User: The target is coatomer subunit epsilon from Pentapetalae: MAVAAAPDHLFHLRNNFYLGSFQAAINNSDLPNLSPDDAVERDCLVYRSYIALGSYQLVINEIHSAAATPLQAVKLLALYLSNPHDKVKFVNQQLRA

The starting minibinder is: SLSSDELLAQLPIIFSVEELEKIEKEVLKMIEEARQAAEEAGDPELAEQFAEQKADLERFFDLLIEIAEAKAAAEAQ

Folding the sequences together gives this model.
């Protein structure tokens, strides 16, 4: 017996994101009454859309330190990508100094 | 405010080794999804860029975890 699936409230958002329509994903992200897990996924897709558009500082500033682990990962990705120099070399210099 | 490099250097101070490993898993999943999406869209140059970024992130997390492990070992002494 197929399990009856709940409506996929994030179908259009995921579709926009994975097709590279990042501004459309952002513009259509006002999705109220999501489960906690869906709300985290919505926020991740929105912030990843901002990252794809180069808006790294917005993502860094808006994701708080108490955010769920997937959002912490999105914040770290934005931090890593925001500066084009070799992060490994910089951190090694700070560590070895 | 701190620069992005300064914020990144704080990660092994703020997060435990276990927390960094969980964050690494999520980050690598995201960049791999981006790589696959670029391949499916017929953009092999973008896919290669994401593959390079994934490799760089793996090395970056190895370093962060090494630092966090060293700090945990020092605190236990």

Every structure and binding outcome here comes from computation rather than experiment. How does a candidate with the binder mutations M30->T and D56->V fare?

Advisor: Predicted binding is greatly reduced. In the parent, M30 on helix 2 rests against target R48, A73, V74 and L77, while D56 on helix 3 only grazes target Y80 and V88. The candidate cannot be placed reliably on the target. Losing methionine's long nonpolar chain is a plausible cause, but neither mutation is tested alone.

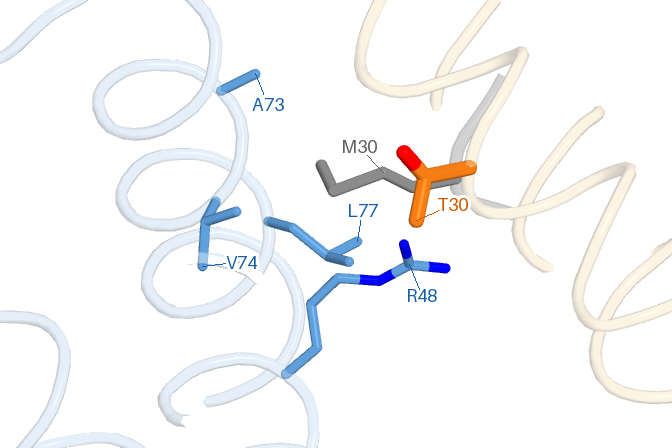
M30->T is overlaid on the parent's pose, with the old side chain gray, the new one orange, and target R48, A73, V74 and L77 blue. Throughout, dashed lines are the polar contacts of just the one model drawn; the text follows the consensus of the predictions, so the two can differ.

User: What about D56->E?

Advisor: It is predicted to be harmful. The longer glutamate makes a hydrogen bond to target Y80, while binder E33 loses one to target Y18. That exchange does not clearly explain the decline.

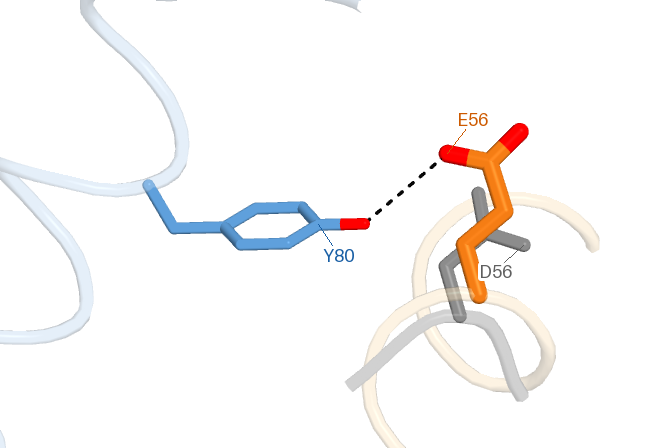
D56->E is shown beside target Y80.

User: And I23->S?

Advisor: Predicted affinity falls sharply. I23 on helix 2 lies against target A73, and with serine there is no dependable binding arrangement. A small polar side chain probably leaves this nonpolar patch poorly covered.

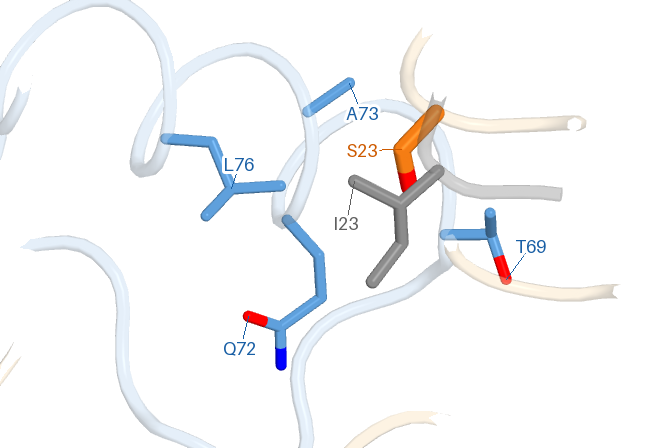
I23->S appears with target T69, Q72, A73 and L76.

User: What does L11->A do?

Advisor: Predicted binding is improved, and this candidate becomes the parent. Leucine on helix 1 presses against target L76, which alanine hardly reaches. Less bulk may let neighboring side chains settle more comfortably, though the contacts do not establish why it helps.

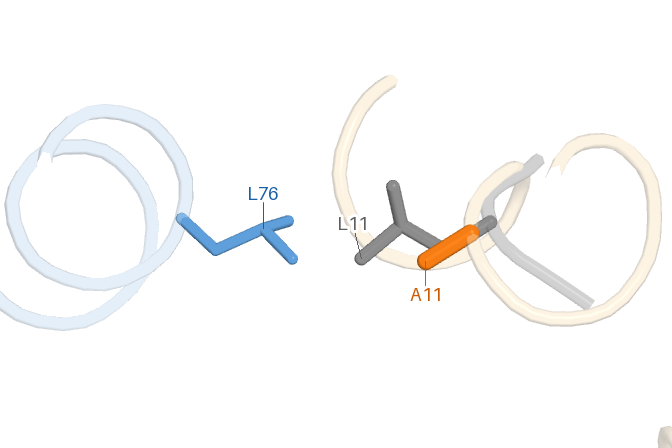
L11->A is shown next to target L76.

User: How about F60->L?

Advisor: Predicted affinity rises, so the mutation is carried forward with A11. Phenylalanine on helix 3 contacts target Y80, K87, V88 and V91; leucine contacts Y80, K87 and F90. Binder Q53 and D56 now settle against target Y80, with D56 adding a hydrogen bond. Meanwhile, binder I23, I31 and E33 lose packing against target L76, L77 and Y18, respectively. Leucine may keep the site hydrophobic while letting its neighbors approach Y80.

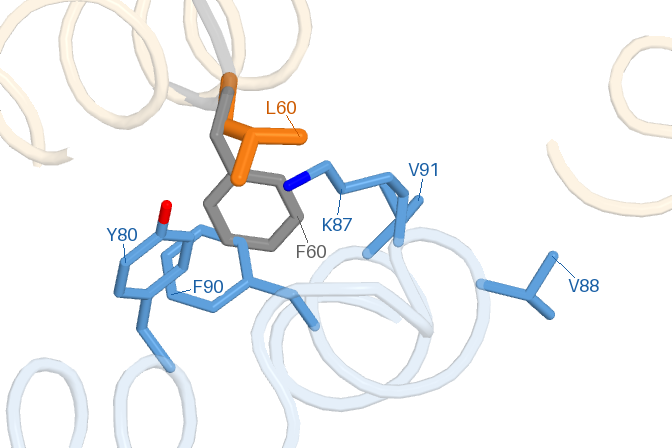
F60->L sits among target Y80, K87, V88, F90 and V91.

User: What happens with L60->Q?

Advisor: Predicted binding is reduced. Glutamine keeps the contact with target Y80 but not K87 or F90. The binder shifts, and its L64 leaves target V91. A polar amide seems less suited than leucine to these aromatic rings and lysine's hydrocarbon stem.

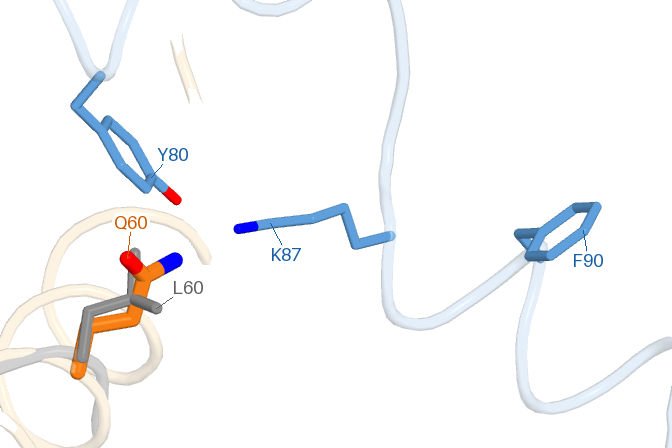
L60->Q is drawn with target Y80, K87 and F90.

User: And L60->R?

Advisor: This is predicted to be very harmful. Of leucine's partners, only target Y80 remains, and the binder again moves, separating its L64 from target V91. A positive charge near target K87 may explain why arginine costs more than glutamine. The parent keeps L60.

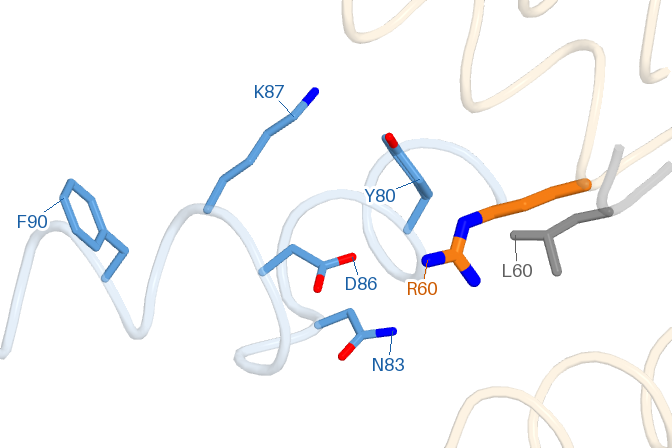
L60->R appears among target Y80, N83, D86, K87 and F90.

User: How does I67->Y fare?

Advisor: Predicted affinity falls. In this parent, I67 on helix 3 just brushes target V91. Tyrosine finds no lasting partner, and the binder repositions, bringing its L7 against target V88. The larger ring may be hard to accommodate in the parent's arrangement.

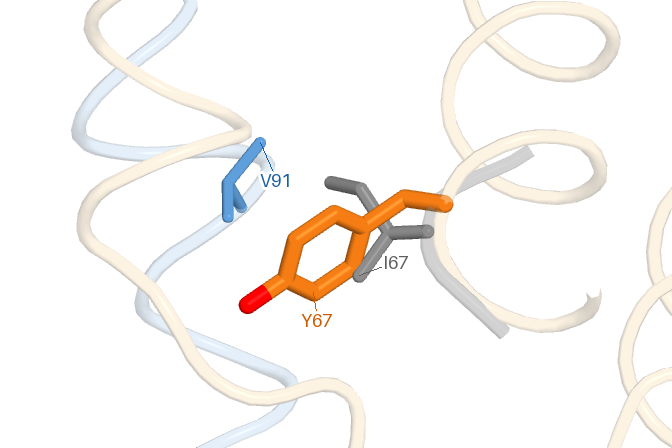
I67->Y is shown near target V91.

User: What about E33->S?

Advisor: It is predicted to be harmless, though the parent retains E33. This helix 2 glutamate forms a hydrogen bond with target Y18 and a salt bridge with R48, whereas serine only skims R48. Binder L63 gains a contact with target V91. Either the polar bonds contribute little overall, or the new packing compensates.

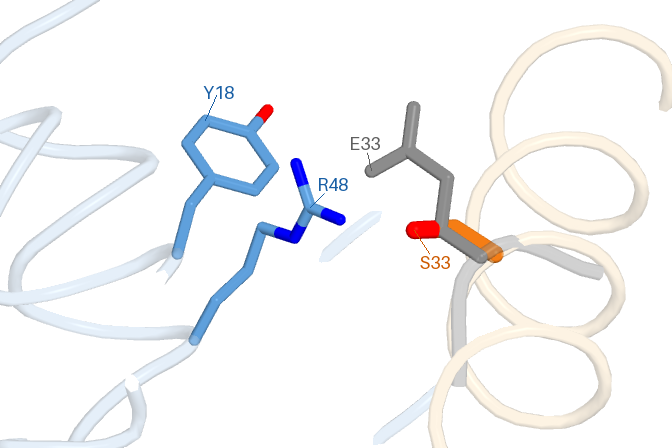
E33->S is drawn beside target Y18 and R48.

User: What does F15->Q do?

Advisor: Predicted binding is reduced. F15, in a binder loop, leans on target Q72 and makes a backbone hydrogen bond to target Q94. Glutamine maintains neither, and the binder shifts. The ring may help hold the loop where its backbone can bond.

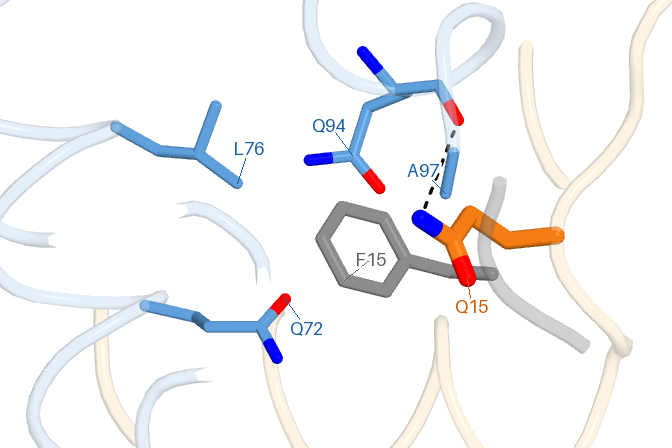
F15->Q appears with target Q72, L76, Q94 and A97.

User: And I14->E together with E33->I?

Advisor: Predicted affinity falls steeply. I14 on helix 1 lies against target Q94 and R96 and shares a backbone-to-backbone hydrogen bond with Q94, while E33 bonds to target Y18 and R48. No trustworthy placement emerges for the candidate, and this pair alone cannot show how the blame divides.

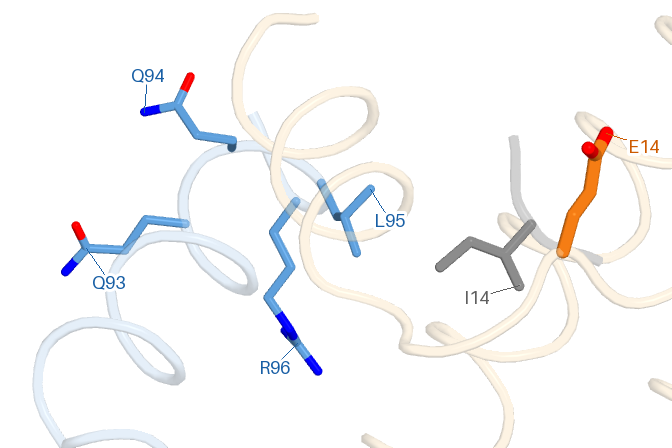
I14->E is shown with target Q93, Q94, L95 and R96.

User: How about K22->E with F50->R?

Advisor: The pair is predicted to be helpful, and both mutations join the parent. On helix 2, E22 settles against target T69, which lysine scarcely touched. On helix 3, R50 brushes target L81, where phenylalanine had no consistent target contact. These modest contact changes do not reveal which mutation matters.

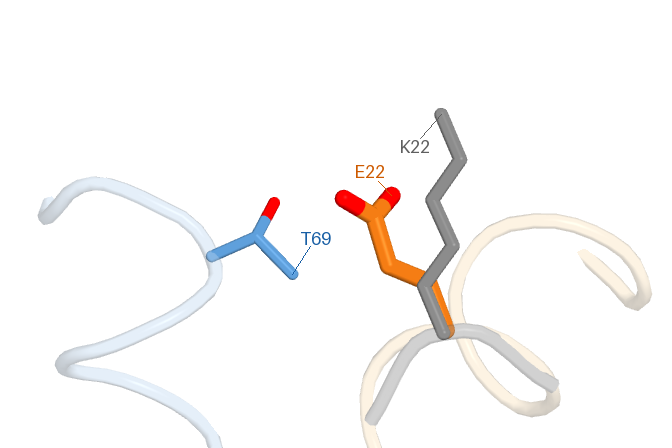
K22->E is drawn next to target T69.

User: What happens with S4->W?

Advisor: Predicted binding is greatly reduced. S4 on helix 1 makes hydrogen bonds to target N83 and K87. Tryptophan trades them for packing against target L79 and K87, and binder I23 gains a contact with target T69. Despite that packing, the bulky ring probably fits poorly beside the target's loop.

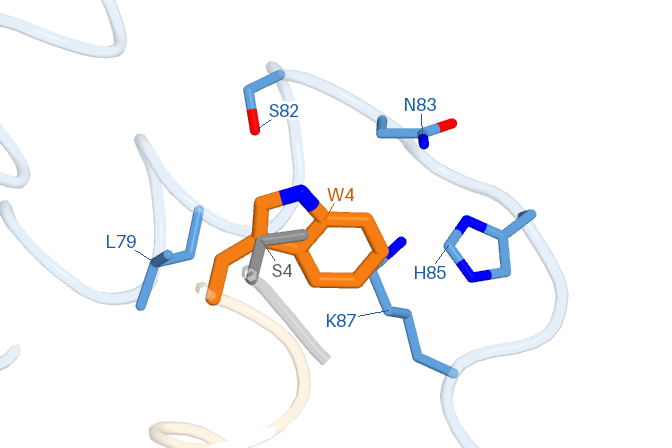
S4->W appears among target L79, S82, N83, H85 and K87.

User: And E33->I on its own?

Advisor: It is predicted to be very harmful. Isoleucine gives up the bonds to target Y18 and R48, leaving only a glancing contact with R48. Serine loses those bonds harmlessly in an earlier parent, so their loss is unlikely to be the whole cause. A branched hydrophobic side chain may be a poor match for this polar site.

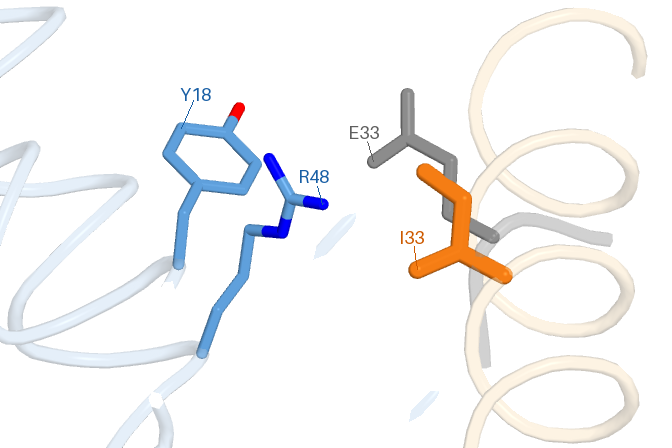
E33->I is shown beside target Y18 and R48.

User: What about S4->G?

Advisor: Predicted binding is essentially unchanged, and S4 stays in the parent. Glycine loses the hydrogen bonds to target N83 and K87 and only grazes L79, while binder D5 gains a hydrogen bond to target H85. Taken with tryptophan, this suggests that small size matters more here than serine's hydroxyl.

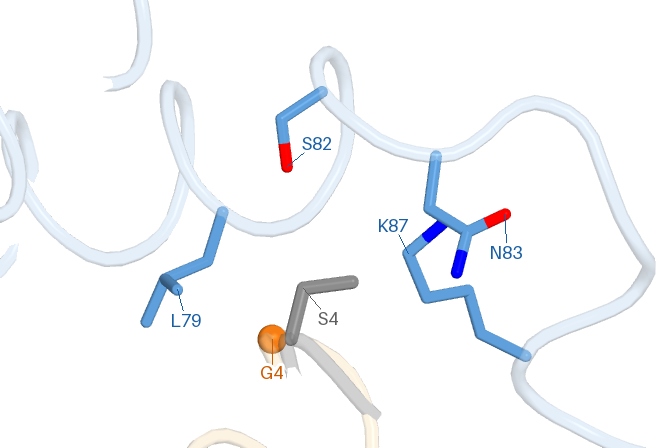
S4->G is drawn with target L79, S82, N83 and K87.

User: How do E22->A and Q49->E fare together?

Advisor: Predicted affinity holds about level, and neither is kept. Alanine retains little of glutamate's contact with target T69, and position 49 on helix 3 has no regular target partner with either side chain. The T69 contact therefore looks dispensable, although the second mutation could mask a cost.

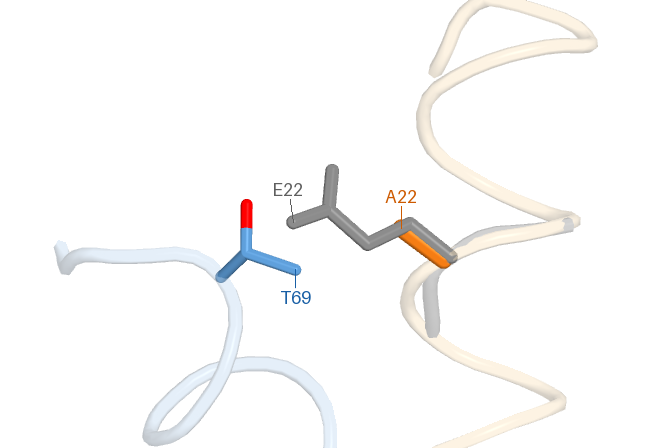
E22->A appears next to target T69.

User: Which design is best overall, and what does this target want from a binder?

Advisor: The best carries L11->A, K22->E, F50->R and F60->L, and its predicted binding is greatly improved over the start. Its sequence is: SLSSDELLAQAPIIFSVEELEEIEKEVLKMIEEARQAAEEAGDPELAEQRAEQKADLERLFDLLIEIAEAKAAAEAQ

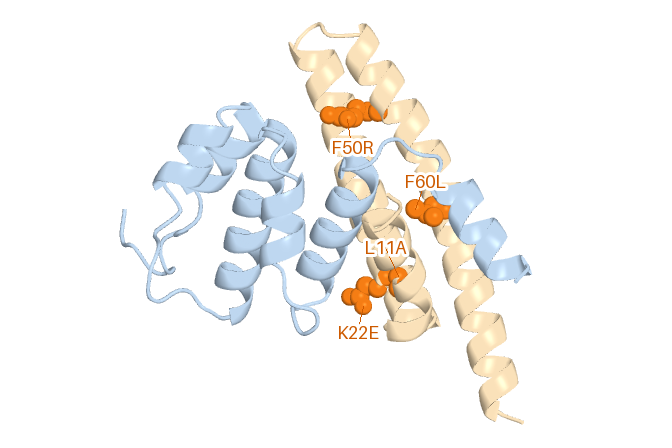
The whole complex shows the target in pale blue and the binder in pale orange, with side chains that differ from the start as orange spheres.

The predictions favor hydrophobic coverage of the target's helices. Binder I23, V27 and M30 gather around target A73, while binder L7, L8 and F61 cover target L76 and L79. Binder L60, L63, L64 and I67 follow the target from K87 to L95. Leucine is the best residue tried at 60, alanine is preferred to leucine at 11, and phenylalanine to glutamine at 15.

Around that core, they favor a small residue at binder position 4, aspartate over glutamate at 56 beside target Y80, and glutamate or serine at 33 near target Y18 and R48. Binder E22 and R50 are supported only as a pair. The predictions argue against polar replacements at 15, 23 and 60, large rings at 4 and 67, and isoleucine at 33.